The target is a DUF2225 domain-containing protein from Bacillota.

Target sequence: MDNKGGIIVTELNELLYDKKLECPVCNEEFATKKVRISRLKLIKRDEDLLSYYEGENPLIYNVFLCPNCGYAATESRFDSVSARDKKILLEEVASKWSKRSYGGERSIDDAIVVYKLAFYIGQVLDYDKVELGTLAHSIAWLYRIKGDQEEIRFLSITKDLYEYSYYNESLVNAKGAKRDEIKLAYLLGEINRRLGNKEEAFKWFNGVISNPDIKSSPMLEKMVREQWRLTRNE

Starting minibinder: LSEEDKEAVAFFERRKAKIEKRLEELKATGVPAVNEIALKVEALLKEVGDAEKNIDLLDSYSETLMKASSLLDEMEQEVEEAKQ

Predicted starting complex, target first:
């Protein structure tokens, strides 16, 4: 790591760069790696929408973590901290945090730790279940990349959260973002298929196929018909 | 449109406008390294349809805007590197 002059030679990963941030909770500045997505080559996409790339995967870096106070959230959420949320985070998270950085290059295991912290924080802040679901789904994806059977547990958690949201949560969340109900129903079908819940997968897929609004999403319509046939033939 | 839908469209349109402004500013730097990335941002913005007419696609459009924002961050990094 260090050489005789105390000079640290940093190896350049051409797919990564440092994004500079200010933590909305503790106001400390820090840096976190992001992937140069303009330089990525997509290899494939799984039926539940996990994307695989050469070299680096943006999934690994999508959660930002403040090394000073331990606040962790996805990039889209990171700056959305109300005064209420800040108070809770200071009392429940920052007070227990030992300074630790995940701002450098991350292993799959590092990413899993950071996503689990973001999921815990989301529970503490009472996120909508669909948002907790996307975090759980990302954790399941990281375990899938790793080849770890823990994927199954997190797919099951994802299923329960997405299902709760489908039946019980408003289409427009507190940030003003509108939820794509057809995409959510498709994901419920595919997640149930991956969990071995064939009858439940059919229920969700049939609901998507029968929804007239599917015509606005030709690619999703193609995907659901393919997965329906696959489920039937299994 | 419901009042919630109108708020969602307004929020979306503000985000889109900020992205368009950032794009113009970064293109105006004249740094050649941003030109290819700018084309990708422009292609993404073309994928975004009329928000009011496509309210059921708004989440998908918002994901597209997040990708555009990440490309703009890369353009900013290219500009910073060109100063070195």
């Amino acid at each position: 790591m260090d050489n005789k002059g105390g000079i640290i030679v940093t190896e350049l990963n051409e797919l990564l760069y440092d994004k500079k941030l200010e933590c909305p909770v503790c106001n400390e500045e820090f840096a976190t790696k992001k992937v140069r997505i303009s330089r990525l080559k997509l290899i494939k996409r799984d039926e539940d929408l996990l994307s695989y790339y050469e070299g680096e995967n943006p999934l690994i870096y999508n959660v930002f973590l403040c090394p000073n106070c331990g606040y962790a959230a996805t990039e889209s959420r990171f700056d959305s901290v109300s005064a209420r949320d800040k108070k809770i985070l200071l009392e429940e998270v920052a007070s227990k945090w030992s300074k630790r950085s995940y701002g450098g290059e991350r292993s799959i295991d590092d990413a899993i730790v950071v996503y689990k912290l973001a999921f815990y924080i989301g529970q503490v802040l009472d996120y909508d279940k669909v948002e907790l679901g996307t975090l759980a789904h990302s954790i399941a994806w990281l375990y899938r990349i790793k080849g770890d059977q823990e994927e199954i547990r997190f797919l099951s958690i994802t299923k329960d959260l997405y299902e709760y949201s489908y039946y019980n949560e408003s289409l427009v969340n507190a940030k003003g973002a509108k939820r794509d109900e057809i995409k959510l129903a498709y994901l419920l079908g595919e997640i149930n298929r991956r969990l071995g819940n064939k009858e439940e997968a059919f229920k969700w897929f049939n609901g998507v196929i029968s929804n007239p609004d599917i015509k606005s999403s030709p690619m999703l319509e193609k995907m659901v018909r393919e997965q329906w046939r696959l489920t039937r033939n299994e | 449109l419901s009042e919630e839908d109108k708020e969602a469209v307004a929020f979306f349109e503000r985000r889109k406008a900020k992205i368009e402004k950032r794009l113009e500013e970064l293109k105006a730097t004249g740094v050649p390294a941003v030109n290819e990335i700018a084309l990708k941002v422009e292609a993404l913005l073309k994928e975004v349809g009329d928000a009011e007419k496509n309210i059921d696609l708004l989440d998908s459009y918002s994901e597209t805007l997040m990708k555009a924002s990440s490309l703009l961050d890369e353009m900013e990094q290219e500009v910073e590197e060109a100063k070195q």

All structures and binding outcomes here are predicted by computation, and none has been measured.

Trial 1, Glu81Tyr, replaces a glutamate in the binder's third helix that forms a salt bridge with target Arg36. The variant ranks about level with the start, which remains the incumbent. Tyr81 finds no lasting partner, and the contacts of binder Glu74 with target Ile37 and binder Glu78 with target Arg39 drop out. The salt bridge at position 81 appears dispensable.

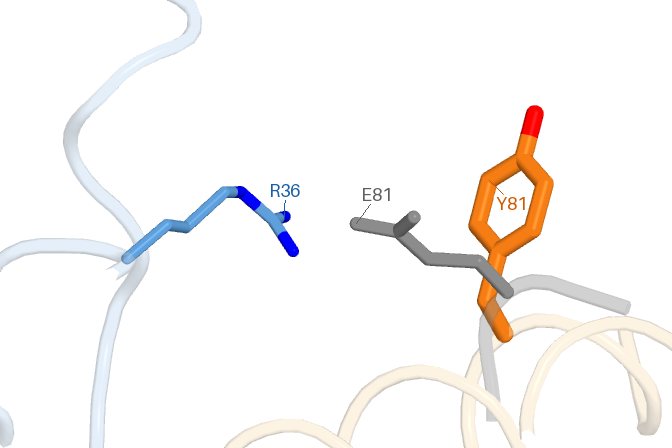
Glu81Tyr beside target Arg36, with the old side chain in gray, the new one in orange and the target in blue. Here and below, any dashes link polar atoms that lie close in one sampled model; the discussion ignores those that don't recur across predictions.

In trial 2, Ser70Leu changes a third-helix serine that hydrogen-bonds to target Lys34. Predicted affinity falls sharply. The binder can no longer be placed reliably, so there are no new contacts to read. Leucine cannot make the hydrogen bond and may be too bulky for this spot.

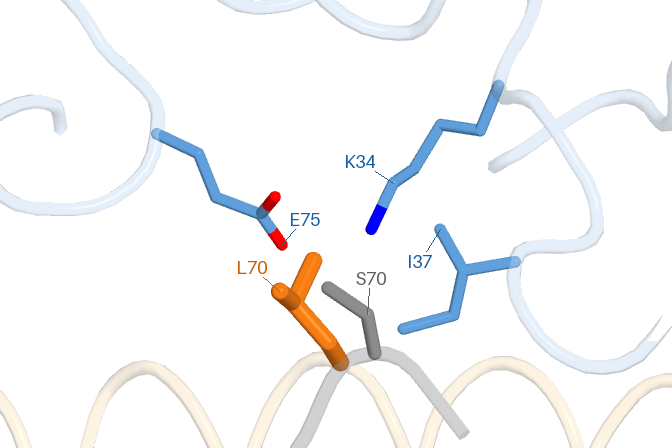
Ser70Leu with target Lys34, Ile37 and Glu75.

Trial 3 is Lys40Arg, in the second helix, where the lysine hydrogen-bonds to the backbone of target Ser38. The ranking hardly moves, and the incumbent stays. Arginine keeps that bond and also rests against Ser38, suggesting that either long, basic side chain can do the job.

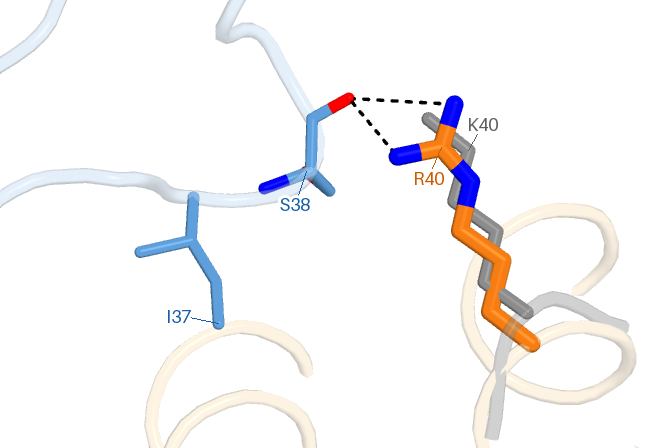
Lys40Arg near target Ile37 and Ser38.

Trial 4, Phe11Tyr, adds a hydroxyl to a first-helix ring that lies against Lys175 and Gly176 in a target loop. Predicted affinity rises, and this variant becomes the incumbent. Tyr11 holds no consistent contact with the target in this model, so the contacts do not explain the gain.

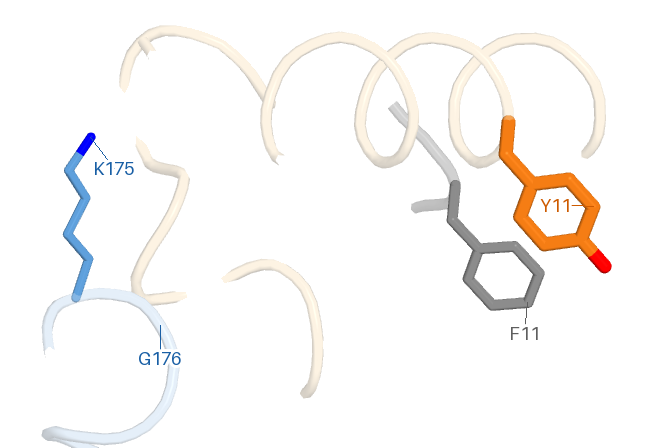
Phe11Tyr with target Lys175 and Gly176.

Trial 5 makes Asp73Gly in the third helix, where the aspartate forms salt bridges with target Lys19 and Lys34 while sitting near the like charge of target Glu75. The design ranks far worse. Gly73 only grazes target Tyr17, and a new contact between binder Leu58 and target Lys178 does not compensate. Losing the lysine pairings probably outweighs any relief from repulsion, and glycine may also loosen the helix.

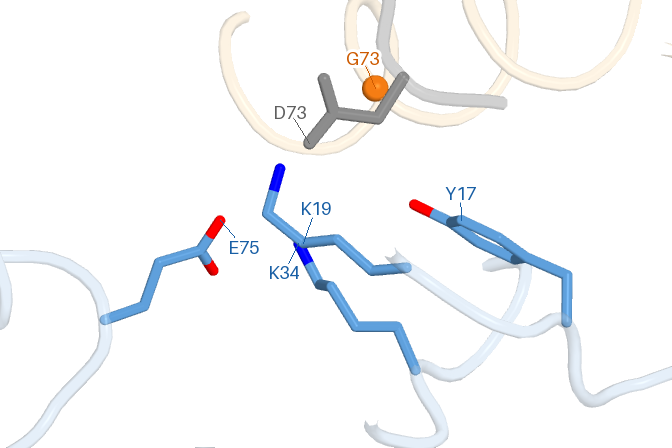
Asp73Gly among target Tyr17, Lys19, Lys34 and Glu75.

Further along that helix, trial 6 applies Glu78Ile to a residue paired with target Arg36 and Arg39. Predicted affinity drops steeply, and no dependable binding pose emerges. A branched hydrocarbon offers these arginines no countercharge, which is the likely cause.

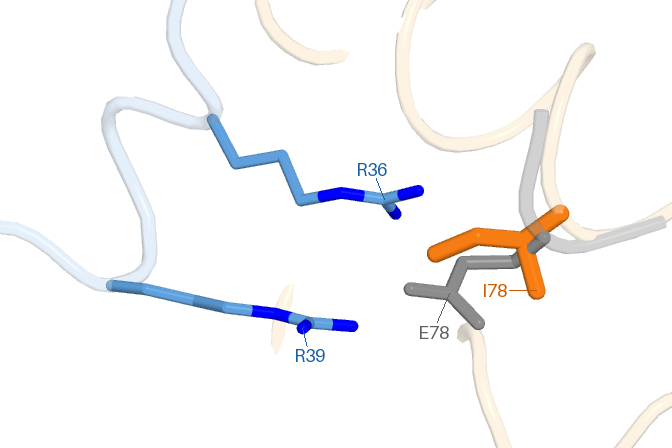
Glu78Ile, superimposed on the earlier design's pose, with target Arg36 and Arg39.

Trial 7, Glu81Gly, returns to the other binder glutamate that pairs with target Arg36. This variant ranks far below the incumbent, and its placement on the target is uncertain. Since tyrosine gives up the same salt bridge at no evident cost, charge alone is a poor explanation. More plausibly, glycine frays the end of the third helix.

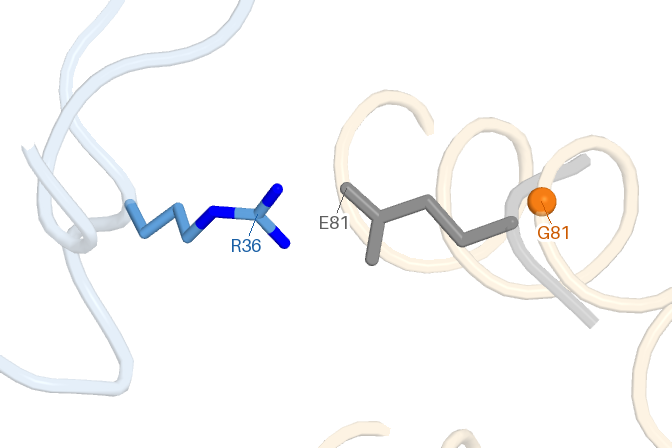
Glu81Gly, overlaid on the earlier design's pose, beside target Arg36.

In trial 8, Leu71Phe alters a third-helix leucine nestled against target Ile37 and Ser38. The design ranks worse, so leucine stays. Phenylalanine touches the same residues, but binder Lys40 trades its hydrogen bond to the Ser38 backbone for simple packing, and binder Asp59 loses touch with target Asp180. The larger ring may shift how the binder sits.

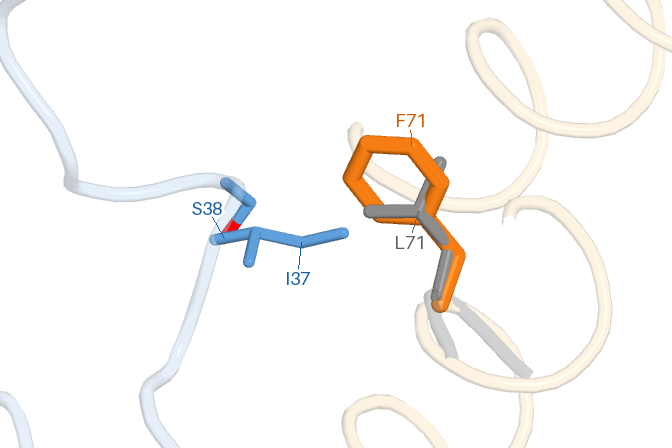
Leu71Phe with target Ile37 and Ser38.

Trial 9 is Glu74Leu. This third-helix glutamate lies against target Tyr17, Arg36, Ile37 and Ser38, and hydrogen-bonds to the backbone of Ile37 and Ser38 and to the Ser38 side chain. Predicted affinity falls by a wide margin, leaving no trustworthy pose. The carboxylate probably anchors the binder at the start of a target helix, accepting hydrogen bonds that a leucine side chain cannot.

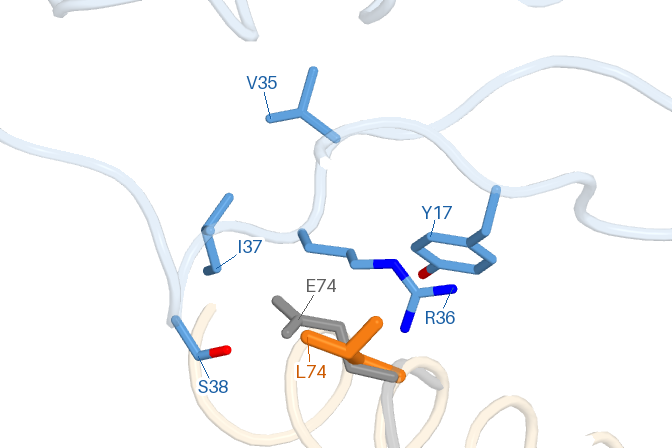
Glu74Leu, placed on the earlier design's pose, with target Tyr17, Val35, Arg36, Ile37 and Ser38.

Trial 10, Ser60Glu, puts a charge at a third-helix position with no regular target contact. Predicted affinity is essentially unchanged, and the substitution is not kept. Glutamate finds no partner either, although binder Leu58 now meets target Lys178. Position 60 seems to lie outside the working interface.

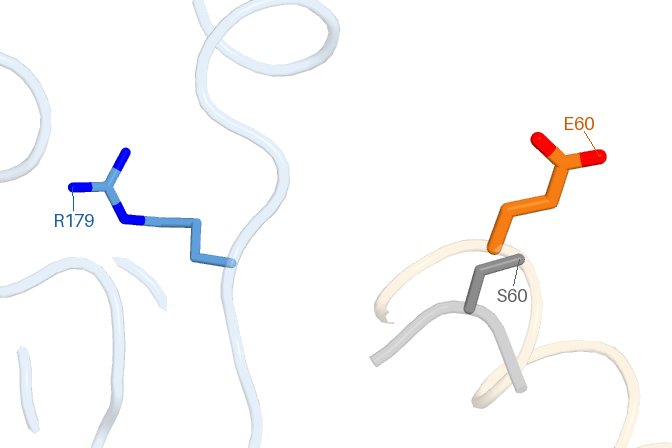
Ser60Glu with target Arg179.

Trial 11 introduces Gln77His where the third helix rests on target Tyr17. The variant ranks better and takes over as incumbent, carrying Phe11Tyr + Gln77His. Histidine stays against Tyr17 and adds a hydrogen bond to target Arg36, so its flat, polar ring may suit both neighbors. Elsewhere, binder Glu4 gains a hydrogen bond to target Ser170 and binder Asp73 packs against target Lys19. The salt bridges from binder Glu78 to target Arg39 and from binder Glu81 to Arg36 disappear, again suggesting that neither is essential.

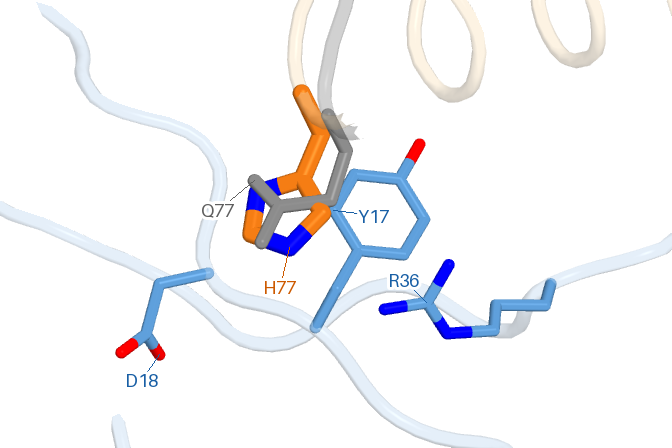
Gln77His with target Tyr17, Asp18 and Arg36.

In trial 12, Glu63Asp shortens a third-helix acid that pairs with target Lys183. The two designs rank about equally, and the incumbent keeps its glutamate. Aspartate makes the same salt bridge, presumably because the flexible lysine adjusts to its shorter reach.

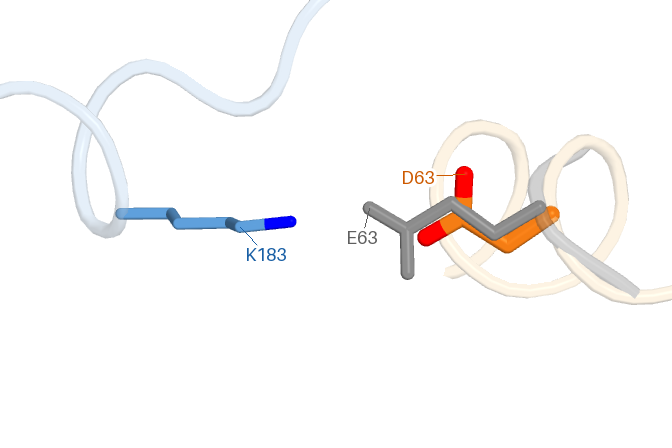
Glu63Asp beside target Lys183.

Trial 13, Glu7Arg, reverses the charge of a first-helix residue that only brushes target Gly176. Predicted affinity rises, and Arg7 joins Tyr11 and His77 in the new incumbent. The arginine hydrogen-bonds to the backbone of target Asn173 and Ala174. A long hydrogen-bond donor can engage the loop's carbonyl oxygens as glutamate cannot, which likely accounts for the gain.

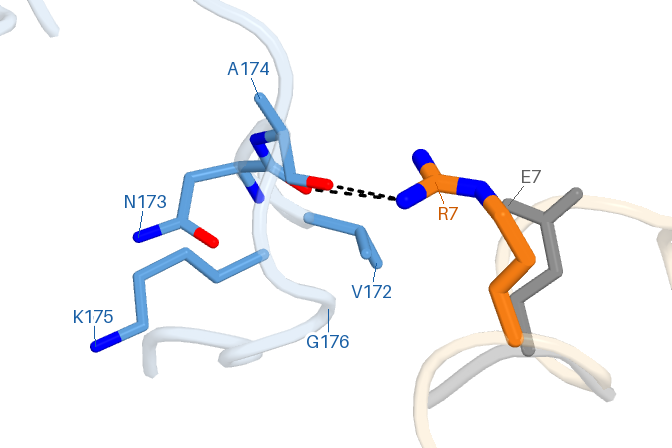
Glu7Arg alongside target residues Val172 through Gly176.

Trial 14 makes Arg7Lys, exchanging the side chain that now bonds to the backbone of target Asn173 and Ala174. There is no clear change in rank, and arginine stays. Lysine preserves those bonds and also leans on target Gly176. The loop appears to favor a long, positive donor without specifically requiring arginine.

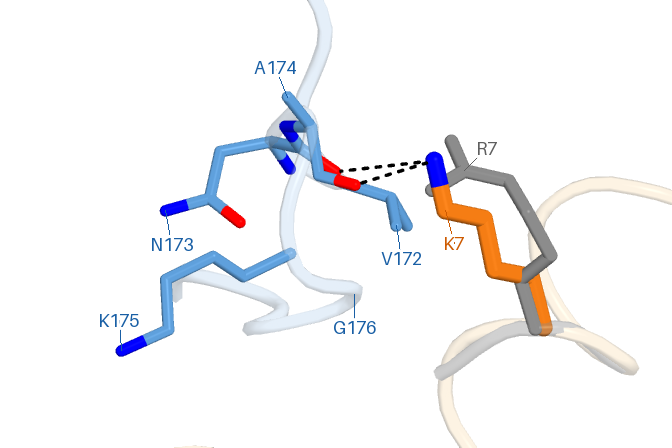
Arg7Lys with target Val172, Asn173, Ala174, Lys175 and Gly176.

Trial 15 is Tyr11Lys. In the current incumbent, this tyrosine lies across target Lys175, Gly176 and Ala177. The variant ranks far worse. Lys11 makes no persistent contact, and the hydrogen bonds from binder Glu4 to target Ser170 and from binder Arg7 to target Asn173 and Ala174 vanish. Binder Met66, Ser70 and Glu74 gain contacts with target Ser76, Lys34 and Ile37, respectively, without making up the loss. The ring probably gives the loop a surface to settle on, whereas lysine brings a like charge toward Lys175.

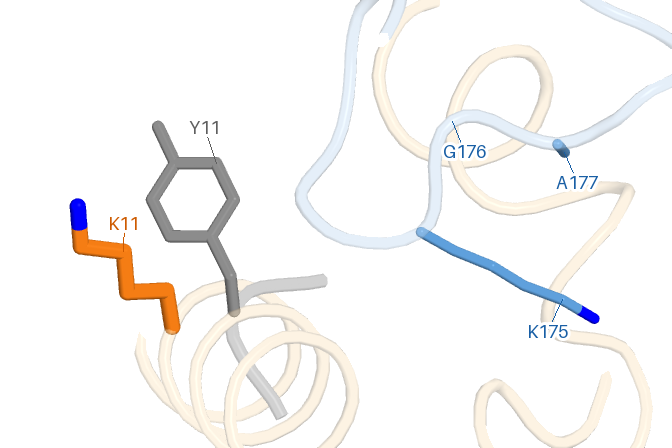
Tyr11Lys with target Lys175, Gly176 and Ala177.

In trial 16, Asp59Ser replaces a third-helix aspartate that touches target Arg179 and Asp180 and hydrogen-bonds to the Asp180 backbone. Predicted affinity holds about steady, and the incumbent is retained. Serine touches both residues but lacks the hydrogen bond, and the bond from binder Glu4 to target Ser170 also goes. Neither bond seems to contribute much.

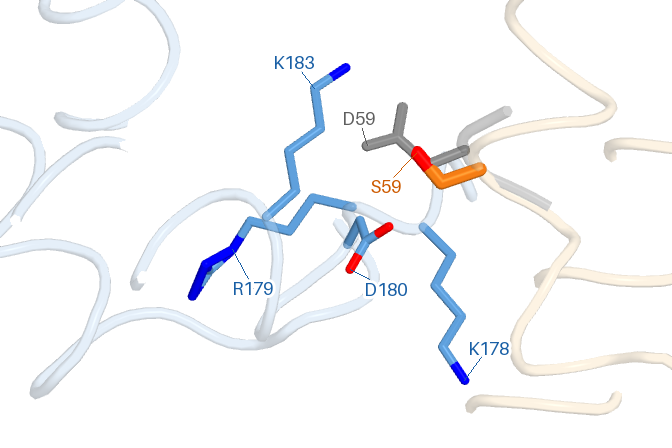
Asp59Ser among target Lys178, Arg179, Asp180 and Lys183.

Trial 17 repeats Lys40Arg on the present incumbent, whose lysine merely rests against target Ser38. The variant ranks about the same, so lysine remains. Arginine keeps the packing and restores the hydrogen bond to the Ser38 backbone, which suggests that this bond alone is worth little.

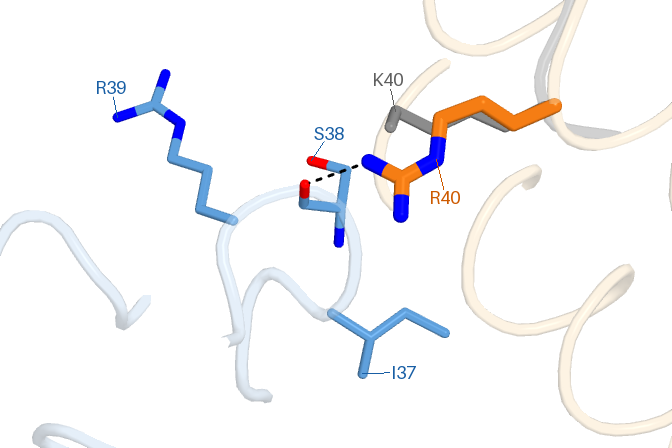
Lys40Arg with target Ile37, Ser38 and Arg39.

The best design overall is Glu7Arg + Phe11Tyr + Gln77His. It ranks far better than the start, and its interface is predicted with confidence.

Final sequence: LSEEDKRAVAYFERRKAKIEKRLEELKATGVPAVNEIALKVEALLKEVGDAEKNIDLLDSYSETLMKASSLLDEMEHEVEEAKQ

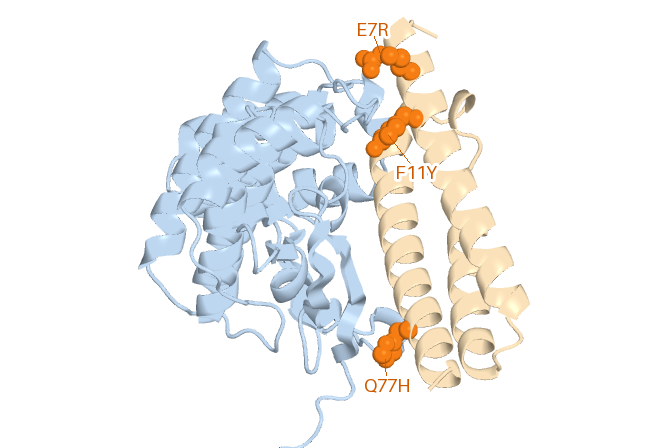
The final complex, with the target in pale blue, the binder in pale orange and the side chains of Glu7Arg + Phe11Tyr + Gln77His as orange spheres.

The predictions favor a binder that engages two regions of this target. At the basic patch formed by target Lys19, Lys34 and Arg36, they favor an acidic third helix: binder Asp73 for the lysines, Glu78 for the arginine, and Glu74 for hydrogen bonds to neighboring target Ile37 and Ser38. Around these acids, the preferred binder residues are a small, polar serine at 70, leucine over phenylalanine at 71, and histidine at 77 against target Tyr17 and Arg36. At the target loop from Val172 to Ala177, the binder's first helix does best with arginine or lysine at 7 to reach the backbone and an aromatic ring at 11, with tyrosine ahead of phenylalanine.

Binder positions 40, 59, 60 and 63 tolerate the substitutions tried, and 81 accepts tyrosine. The changes to avoid, judging by predicted affinity, are hydrophobic replacements at 70, 74 and 78, extra bulk at 71, lysine in place of the ring at 11, and glycine at 73 or 81 in the third helix.